# A minibinder against a UPF0175 family protein

The target, a UPF0175 family protein from the Cyanobacteriota/Melainabacteria group: MKITLEIPDQLGLSSSPDELSKQFLLSHALILFKEGKISIGLAKDLAGIHIYDFMQICSKHGIPVINYSAEELESEIEAIRNHQL

The starting design, a minibinder of 63 residues: MKRDFLFQLKDAKNEKEFEKEAKKLEKRIKKALAKVDPKLAEGFEAEQFKYGNGFYLFVTIYD

Predicted structure:
Amino acid sequence: MKITLEIPDQLGLSSSPDELSKQFLLSHALILFKEGKISIGLAKDLAGIHIYDFMQICSKHGIPVINYSAEELESEIEAIRNHQL
Amino acid sequence: MKRDFLFQLKDAKNEKEFEKEAKKLEKRIKKALAKVDPKLAEGFEAEQFKYGNGFYLFVTIYD
Repeated sequence: MKITLEIPDQLGLSSSPDELSKQFLLSHALILFKEGKISIGLAKDLAGIHIYDFMQICSKHGIPVINYSAEELESEIEAIRNHQL
Repeated sequence: MKRDFLFQLKDAKNEKEFEKEAKKLEKRIKKALAKVDPKLAEGFEAEQFKYGNGFYLFVTIYD
């Protein structure tokens, strides 16, 4: 899906459209992740960066990265079975 | 559709223990997935990495 945006000139002073696009995607990914609406894997993919770099940015913005336990993962795997069956 | 999970391996004290514990967790995940669907167990991806003072396993399941 493609979208076209018009932005105020003040936001484009020192940045190319490509740089602004990357910054918008990163900012949106950070907000969605902070709100718990997307996983860290989707967030880093939306931002177009490696998970290491995404975690570093989260740390700089005070955004906690939620870790799973092995027990929580096993519960999620069982949910896949129940949803499909 | 894909699902992803991030684990911190808090019991690992060095890189050698990290590799050992990461492999144990990957094997446990594979076993759990095989009970659901053997294709999930063959197809999941795992990435081991260090960030700061922590050791992490990033797992992606494609269903």

The site has two largely helical regions joined by a loop. In one, target Ile40, Gly41, Ile51, Tyr52 and Met55 meet the binder's three strands, with Ser39, Lys44, Asp45 and His50 supplying polar groups. The loop carries target Tyr68, whose backbone pairs with the binder's first strand. Beyond it, a target helix presents Leu73, Ile77 and Ile80, bordered by glutamates, to that strand and to the binder's first helix.

All structures and binding effects here are computational predictions, and none has been measured. Each mutant is made from the best design so far, called the parent, and is compared with it.

1. Gln8 to Asn with Lys50 to Phe, versus the parent: a near tie in predicted binding. The shorter amide at binder position 8 settles against target Asn67, which the glutamine only grazes. Phe50, like the lysine, hardly reaches target Tyr52, so its ring seems to find little to bury itself against. Neither mutation is kept.

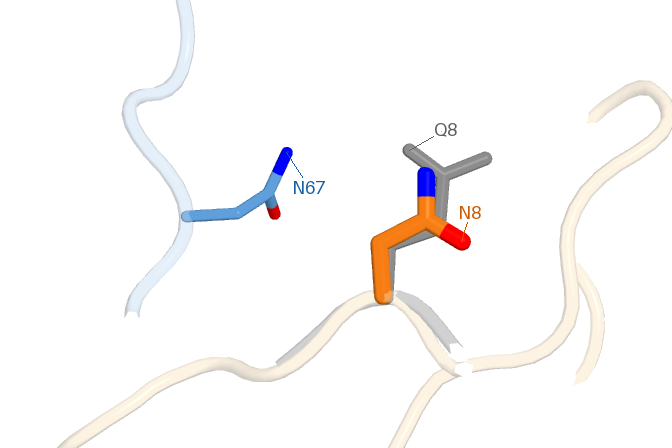
Gln8 to Asn beside target Asn67, with the old side chain in gray, the new one in orange and the target in blue. These views use one predicted model apiece and draw its polar contacts as dashes; a bond that most other predictions lack is treated as absent in the text.

2. Met1 to Ser with Tyr56 to Trp improves predicted binding. Binder residue 1 has no lasting contact with the target in either form. On the third strand, both Tyr56 and Trp56 lie against target Met55. The broader indole may cover the methionine better, although the two mutations are not tested apart. This mutant becomes the parent.

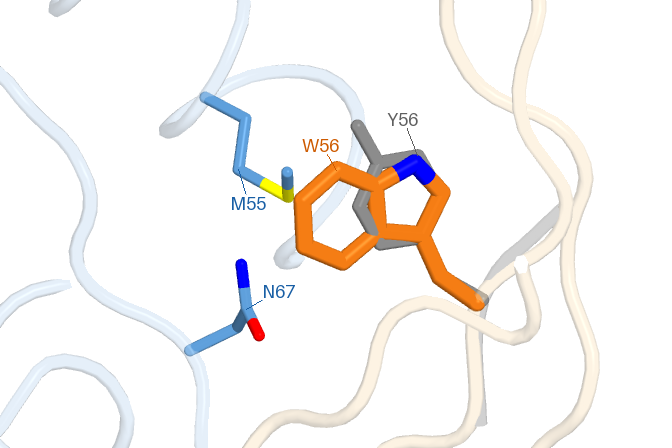
Tyr56 to Trp, with target Met55 and Asn67.

3. With Phe5 to Tyr, Leu25 to Gln and Phe49 to Gln in place, the binder is predicted to fall far short of the parent, and no reliable bound arrangement emerges. In the parent, Phe5 rests on target Tyr68, Leu73 and Glu76, Leu25 on target Ala70, and Phe49 on target Ile51 and Met55. Each mutation brings a polar group to a mostly nonpolar contact, which probably costs more in desolvation than it returns. The parent stays.

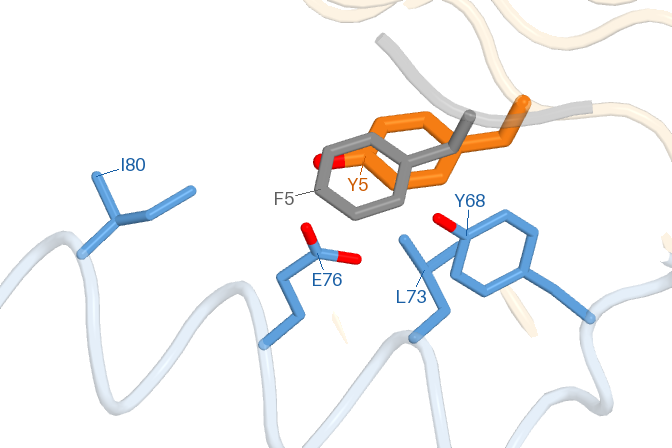
Phe5 to Tyr, with target Tyr68, Leu73, Glu76 and Ile80.

4. The next mutant carries Arg28 to His and Glu47 to Asp. It is predicted to bind more weakly than the parent. Arg28, on the first helix, lies against target Ala70 and Glu74 and forms salt bridges with Glu71 and Glu74; histidine offers just a hydrogen bond to Glu74. On the second strand, the shorter Asp47 gives up a hydrogen bond to target His50 and only brushes Ile51. A backbone hydrogen bond between binder Lys35 and target Arg81 also goes. Both mutations are dropped.

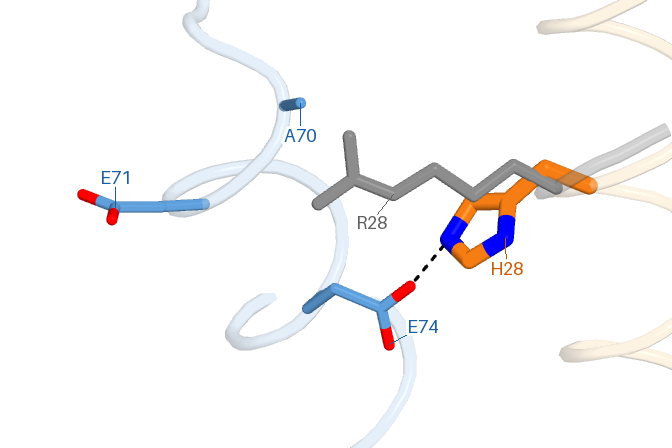
Arg28 to His, with target Ala70, Glu71 and Glu74.

5. Introduced together, Arg28 to His and Lys35 to Trp are a setback for predicted binding. His28 touches and hydrogen-bonds to target Glu74, but again the salt bridges are missing. Trp35 loses the backbone hydrogen bond to target Arg81, and binder Leu33 and Val36 come away from target Ile77. The mutation shared with mutant 4 suggests that this acidic patch prefers a long, positive side chain, though neither mutant isolates it. The parent is retained.

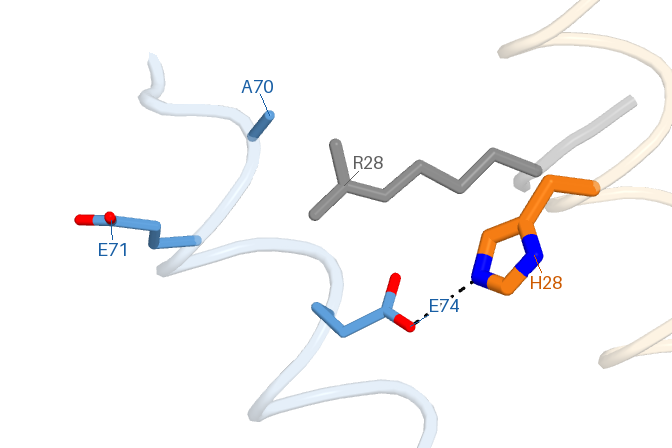
Arg28 to His, shown among target Ala70, Glu71 and Glu74.

6. Asp4 to Leu with Leu40 to His, versus the parent: a large predicted advantage to the parent, which stays. The mutant cannot be placed on the target with confidence. Binder Asp4 hydrogen-bonds to target Ser39 and the backbone of Gly41, which a leucine side chain cannot do. Since Leu40, on the second helix, only skims target Ile80, the lost carboxylate is the likelier cause.

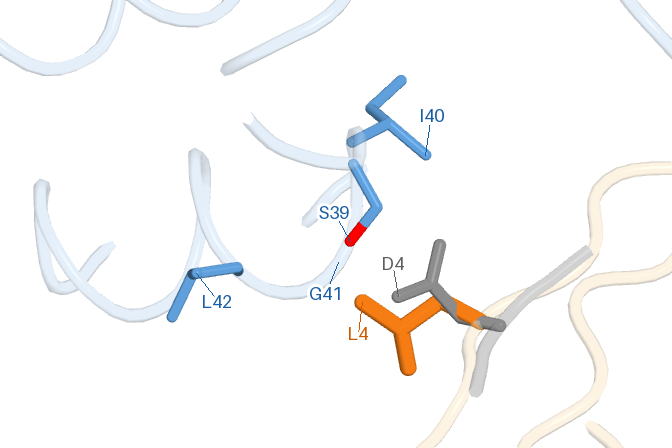
Asp4 to Leu, with the mutant laid onto the parent's pose beside target Ser39, Ile40, Gly41 and Leu42.

7. Phe5 to Leu with Gln8 to Met strengthens predicted binding. Leu5 keeps contact with target Tyr68 and Glu76 but leaves Leu73, which binder Leu25 now reaches. Met8 forms a backbone hydrogen bond with the backbone of target Tyr68, and binder Leu6 gains contact with target Asn67. The longer backbone pairing may outweigh the salt bridges lost from binder Arg3 to target Glu76 and from binder Arg28 to target Glu71. Both mutations are carried forward.

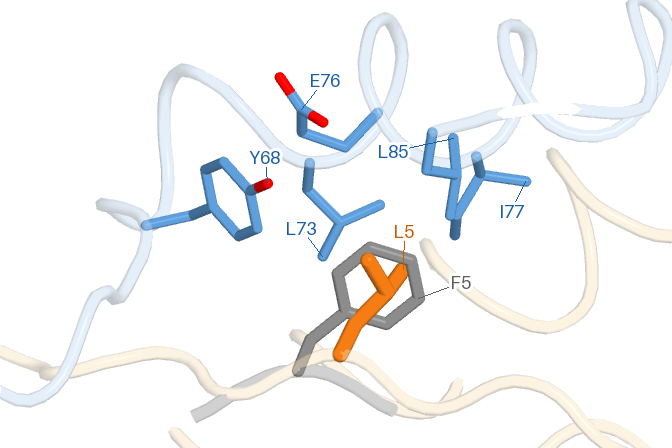
Phe5 to Leu, with target Tyr68, Leu73, Glu76, Ile77 and Leu85.

8. With Phe7 to Met, Leu25 to Tyr and Tyr51 to Asp in place, modelled binding falls far below the parent's. Binder Tyr51 lies across target Tyr52, Met55 and Gln56, whereas Asp51 sits by target His50 and Ile51 and forms a salt bridge with Lys44. The whole binder shifts: Met7 leaves target Tyr68, Tyr25 leaves target Leu73, Asp4 loses its hydrogen bonds, and Lys2 loses its salt bridge to target Asp45. The new ion pair seems poor compensation for the original fit. The mutant is set aside.

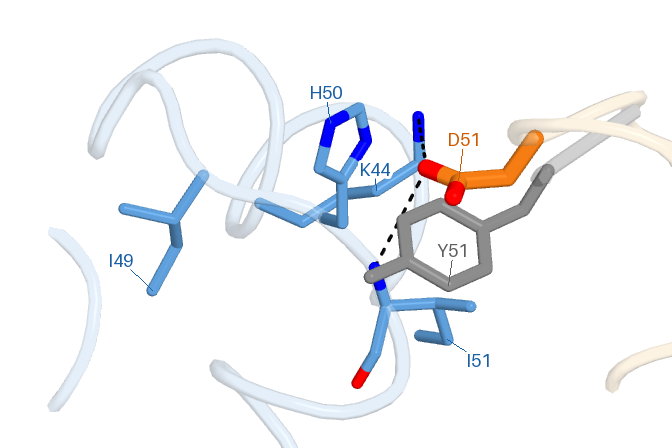
Tyr51 to Asp, with the parent laid onto the new pose beside target Lys44, Ile49, His50 and Ile51.

9. This mutant combines Asp4 to Val, Phe7 to Val and Lys50 to Met. It is expected to bind far more weakly than the parent, and its position on the target is uncertain. In the parent, Phe7 rests on target Tyr68 and Leu73, while Lys50 scarcely meets the target. As in mutant 6, a hydrocarbon replaces the carboxylate that engages target Ser39 and Gly41, a plausible common cause. Nothing is kept.

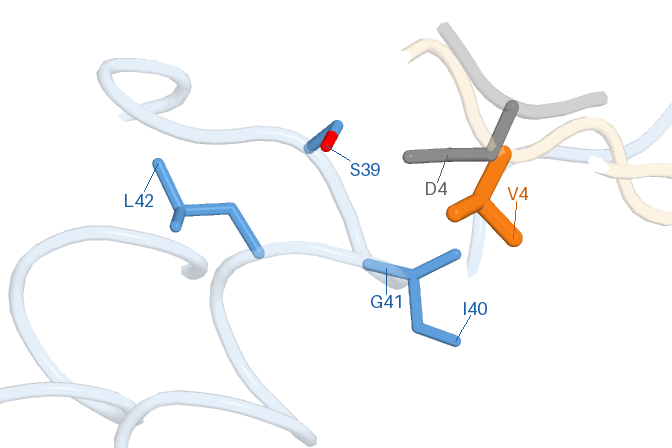
Asp4 to Val, with the mutant laid onto the parent's pose beside target Ser39, Ile40, Gly41 and Leu42.

10. Introduced together, Leu5 to Phe, Leu6 to His and Phe58 to Lys are a severe setback for predicted binding, leaving no dependable model of the complex. Phe5 has been accommodated before, so suspicion falls on the other two. Binder Leu6 contacts target Met55 and Asn67, and Phe58 covers target Gly41, Lys44 and Ile51. Both positions turn polar, and Lys58 would bring a like charge near target Lys44. The parent stands.

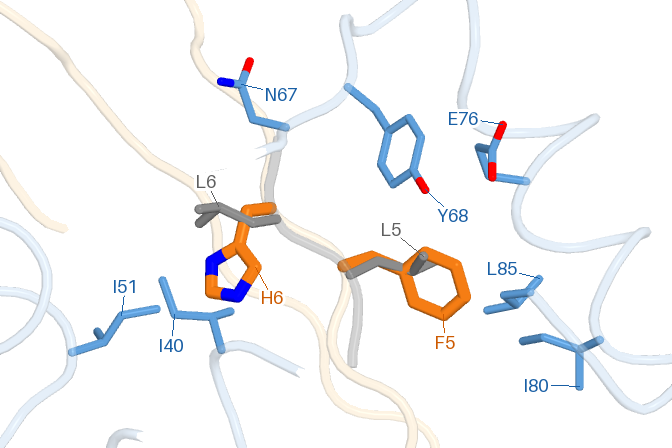
Leu6 to His and Leu5 to Phe, with the mutant laid onto the parent's pose beside target Ile40, Ile51, Asn67, Tyr68, Glu76, Ile80 and Leu85.

11. With Phe7 to Leu, Ala32 to Lys and Trp56 to Tyr in place, the binder is predicted to roughly match the parent. Leu7 preserves the contacts with target Tyr68 and Leu73, and Tyr56 those with target Met55 and Asn67. Binder position 32 trades contact with target Ile77 for a salt bridge to Glu74, while Leu25 and Arg28 slip off target Leu73. Gains and losses may cancel, and the parent is unchanged.

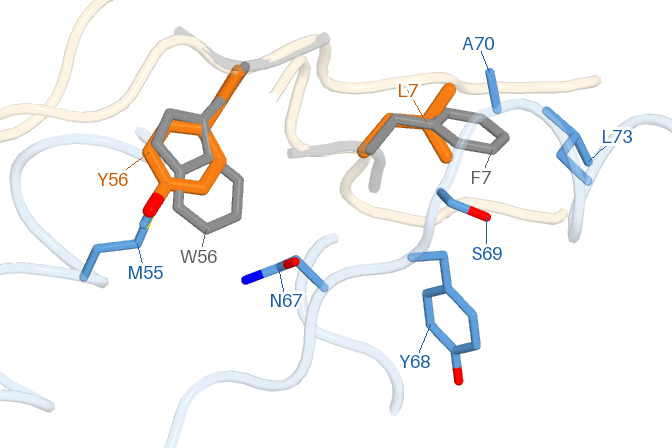
Phe7 to Leu and Trp56 to Tyr, with target Met55, Asn67, Tyr68, Ser69, Ala70 and Leu73.

12. Phe7 to Asn with Leu40 to Val greatly weakens predicted binding. Asn7 hydrogen-bonds to the backbone of target Tyr68 but forfeits the ring's packing against Tyr68 and Leu73. Binder Met8 loses its backbone pairing, and Leu25 its contact with target Leu73. Binder position 40 has no persistent target contact either way, so the result points to a need for nonpolar surface at position 7. The mutant is discarded.

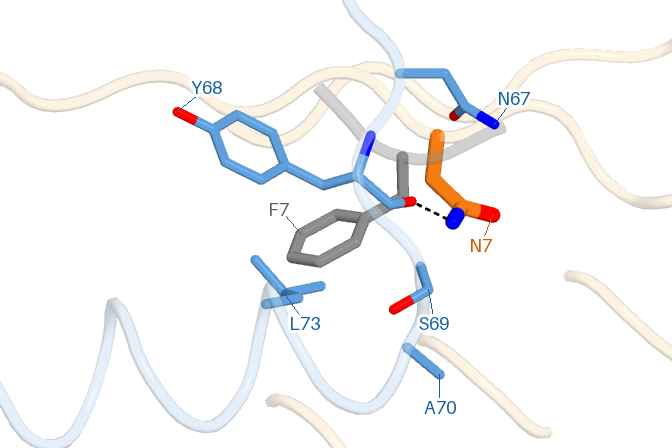
Phe7 to Asn, with target Asn67, Tyr68, Ser69, Ala70 and Leu73.

13. With Leu5 to Arg and Phe58 to Tyr in place, computed binding is far poorer than the parent's, with no well-defined placement. Arginine puts a charge where binder Leu5 lies against target Tyr68 and Glu76, and tyrosine adds a hydroxyl where Phe58 meets target Gly41, Lys44 and Ile51. Either group could be hard to bury, and their effects cannot be separated. The parent remains.

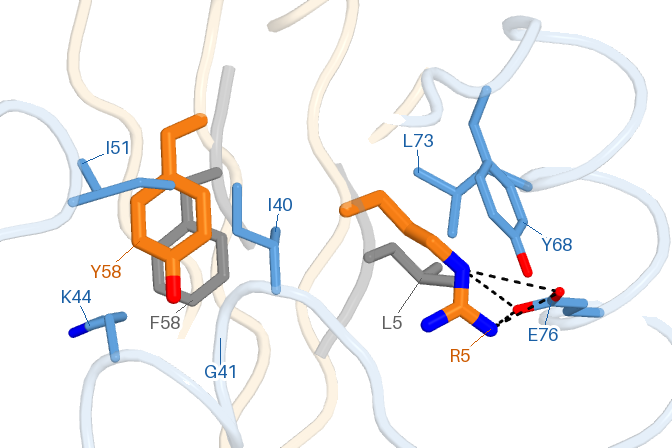
Phe58 to Tyr and Leu5 to Arg, with target Ile40, Gly41, Lys44, Ile51, Tyr68, Leu73 and Glu76.

14. Here the mutations are Ile29 to Val and Phe49 to Tyr. This mutant is predicted to bind much more weakly than the parent and yields no trustworthy complex. Binder Ile29 touches target Leu73 and Ile77, and Phe49 touches target Ile51 and Met55. Mutant 3 also adds polarity at position 49, so a hydroxyl without a partner is a reasonable suspect, although the smaller valine may contribute. Neither is retained.

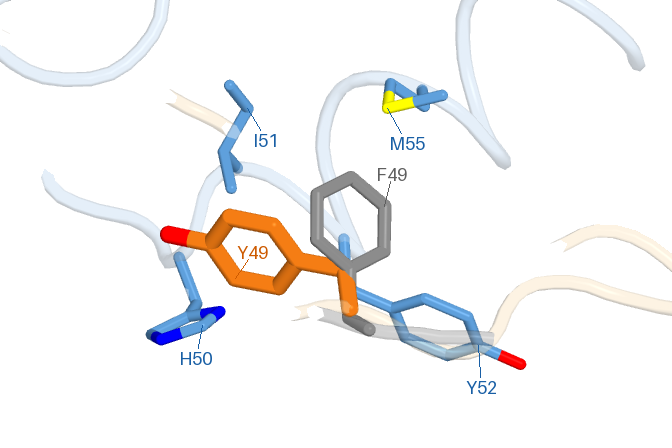
Phe49 to Tyr, with target His50, Ile51, Tyr52 and Met55.

15. Introduced together, Leu5 to Phe, Phe7 to Val and Tyr51 to Val are an improvement for predicted binding. Phe5 regains target Leu73 as Val7 withdraws to Tyr68 alone, so the large and small side chains may complement each other. Val51 stays on target Tyr52 and Met55, and valine generally suits a strand. Binder Val36 and Ile61 gain target Ile80 and Ile77 respectively, and Arg28 recovers its salt bridge to target Glu71, though Met8 loses its backbone pairing. This is the new parent.

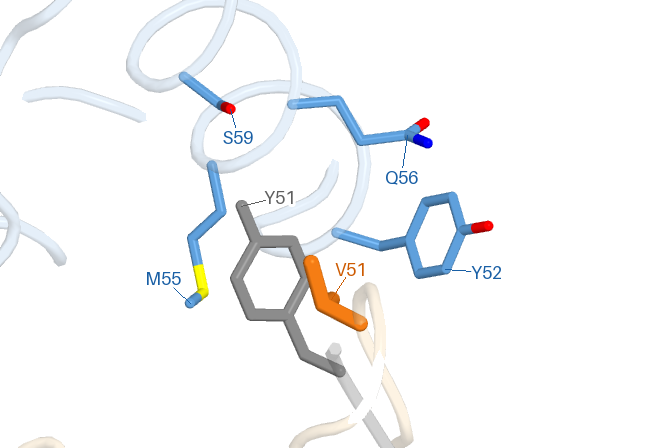
Tyr51 to Val, with target Tyr52, Met55, Gln56 and Ser59.

16. Lys23 to Glu, Ile29 to Thr and Pro38 to Lys, versus the parent: predicted advantage to the mutant. Binder positions 23 and 38 make no stable target contact before or after. Thr29 rests on target Ile77, where Ile29 in the parent rests on Leu73. Binder Val7 now reaches target Ser69 and Leu73, and Met8 pairs with target Tyr68 again, but Ala32 and Val36 leave target Ile77 and Arg28 leaves target Glu71. These mixed changes do not clearly explain the gain. All three mutations are kept.

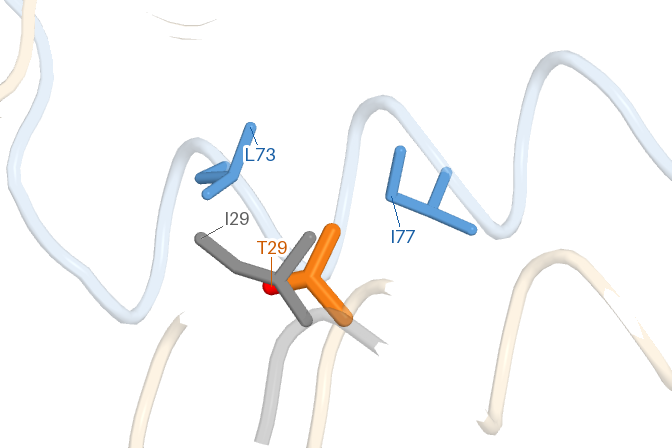
Ile29 to Thr, with target Leu73 and Ile77.

17. Met8 to Glu, with Asp37 to Ser and Thr60 to Val, has little effect on predicted binding. Glu8 keeps the pairing with target Tyr68, as befits a bond made by backbone atoms. Ser37, in a binder loop, loses only a glancing contact with target Gln84, and binder position 60 has no regular target partner in either form. The parent is retained.

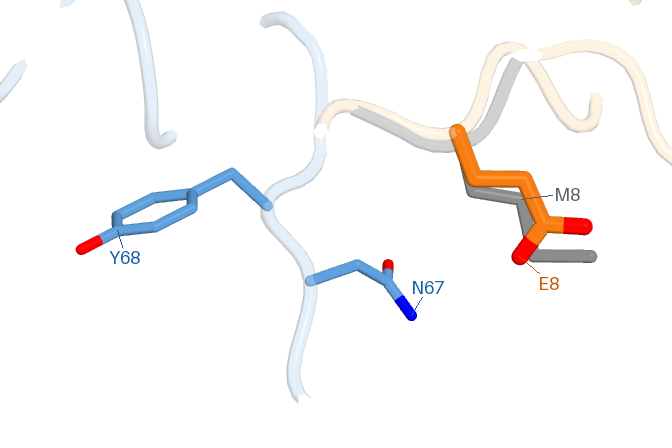
Met8 to Glu, with target Asn67 and Tyr68.

18. With Phe5 to Arg and Lys50 to Ile in place, the binder is predicted to trail the parent by a wide margin, and no convincing complex forms. Binder Lys50 is marginal to the interface, whereas Phe5 lies among target Tyr68, Leu73 and Glu76. Together with mutant 13, this suggests that the spot favors nonpolar packing over a positive charge, despite the nearby glutamate. The parent stays.

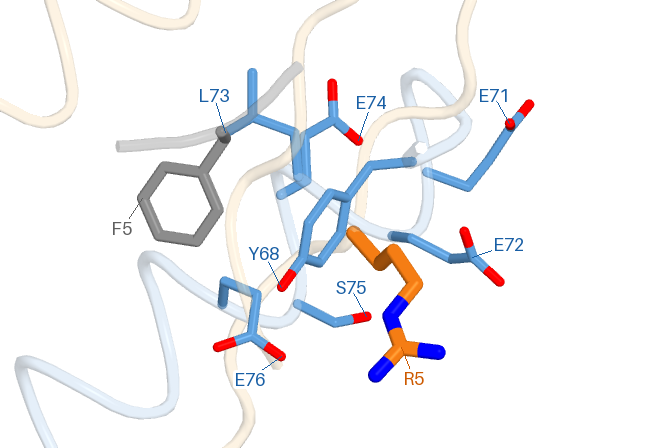
Phe5 to Arg, with the mutant laid onto the parent's pose beside target Tyr68, Glu71, Glu72, Leu73, Glu74, Ser75 and Glu76.

The best design overall is mutant 16, predicted to bind far better than the starting design and with a confidently modelled interface: SKRDFLVMLKDAKNEKEFEKEAEKLEKRTKKALAKVDKKLAEGFEAEQFKVGNGFWLFVTIYD

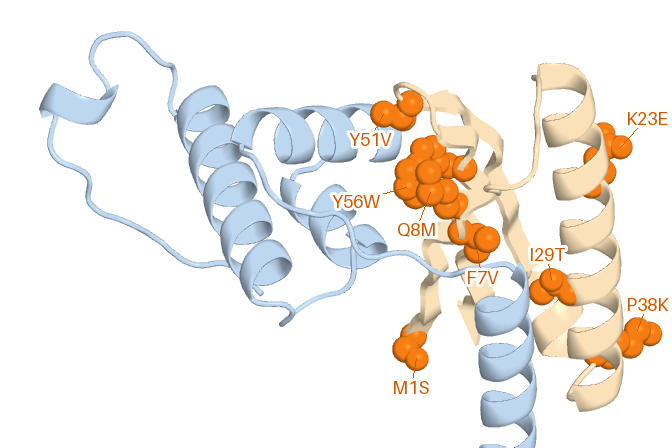
The whole final complex, with the target in pale blue, the binder in pale orange and the side chains that differ from the start as orange spheres.

The predictions favor a binder whose first strand is held by hydrogen bonds and supported by nonpolar side chains. Asp4 engages target Ser39 and Gly41, while the backbones of Leu6 and residue 8 pair with target Tyr68. Against target Tyr68 and Leu73, binder position 5 accepts Phe or Leu, and position 7 accepts Phe, Leu or Val. Around target Ile51 and Met55, the favored binder surface comprises Leu6, Phe49, Val51, Trp56 and Phe58. At the margins, binder Arg28 complements target Glu74, Glu47 meets target His50, and Lys2 meets target Asp45.

The predictions disfavor a hydrocarbon at binder position 4, histidine at 28, aspartate at 51, and polar or charged groups at 5, 6, 7, 49 or 58, in some cases even a tyrosine hydroxyl. Because every mutant carries several mutations, these preferences are inferences, firmest where different mutants agree, as at positions 4, 5, 28 and 49.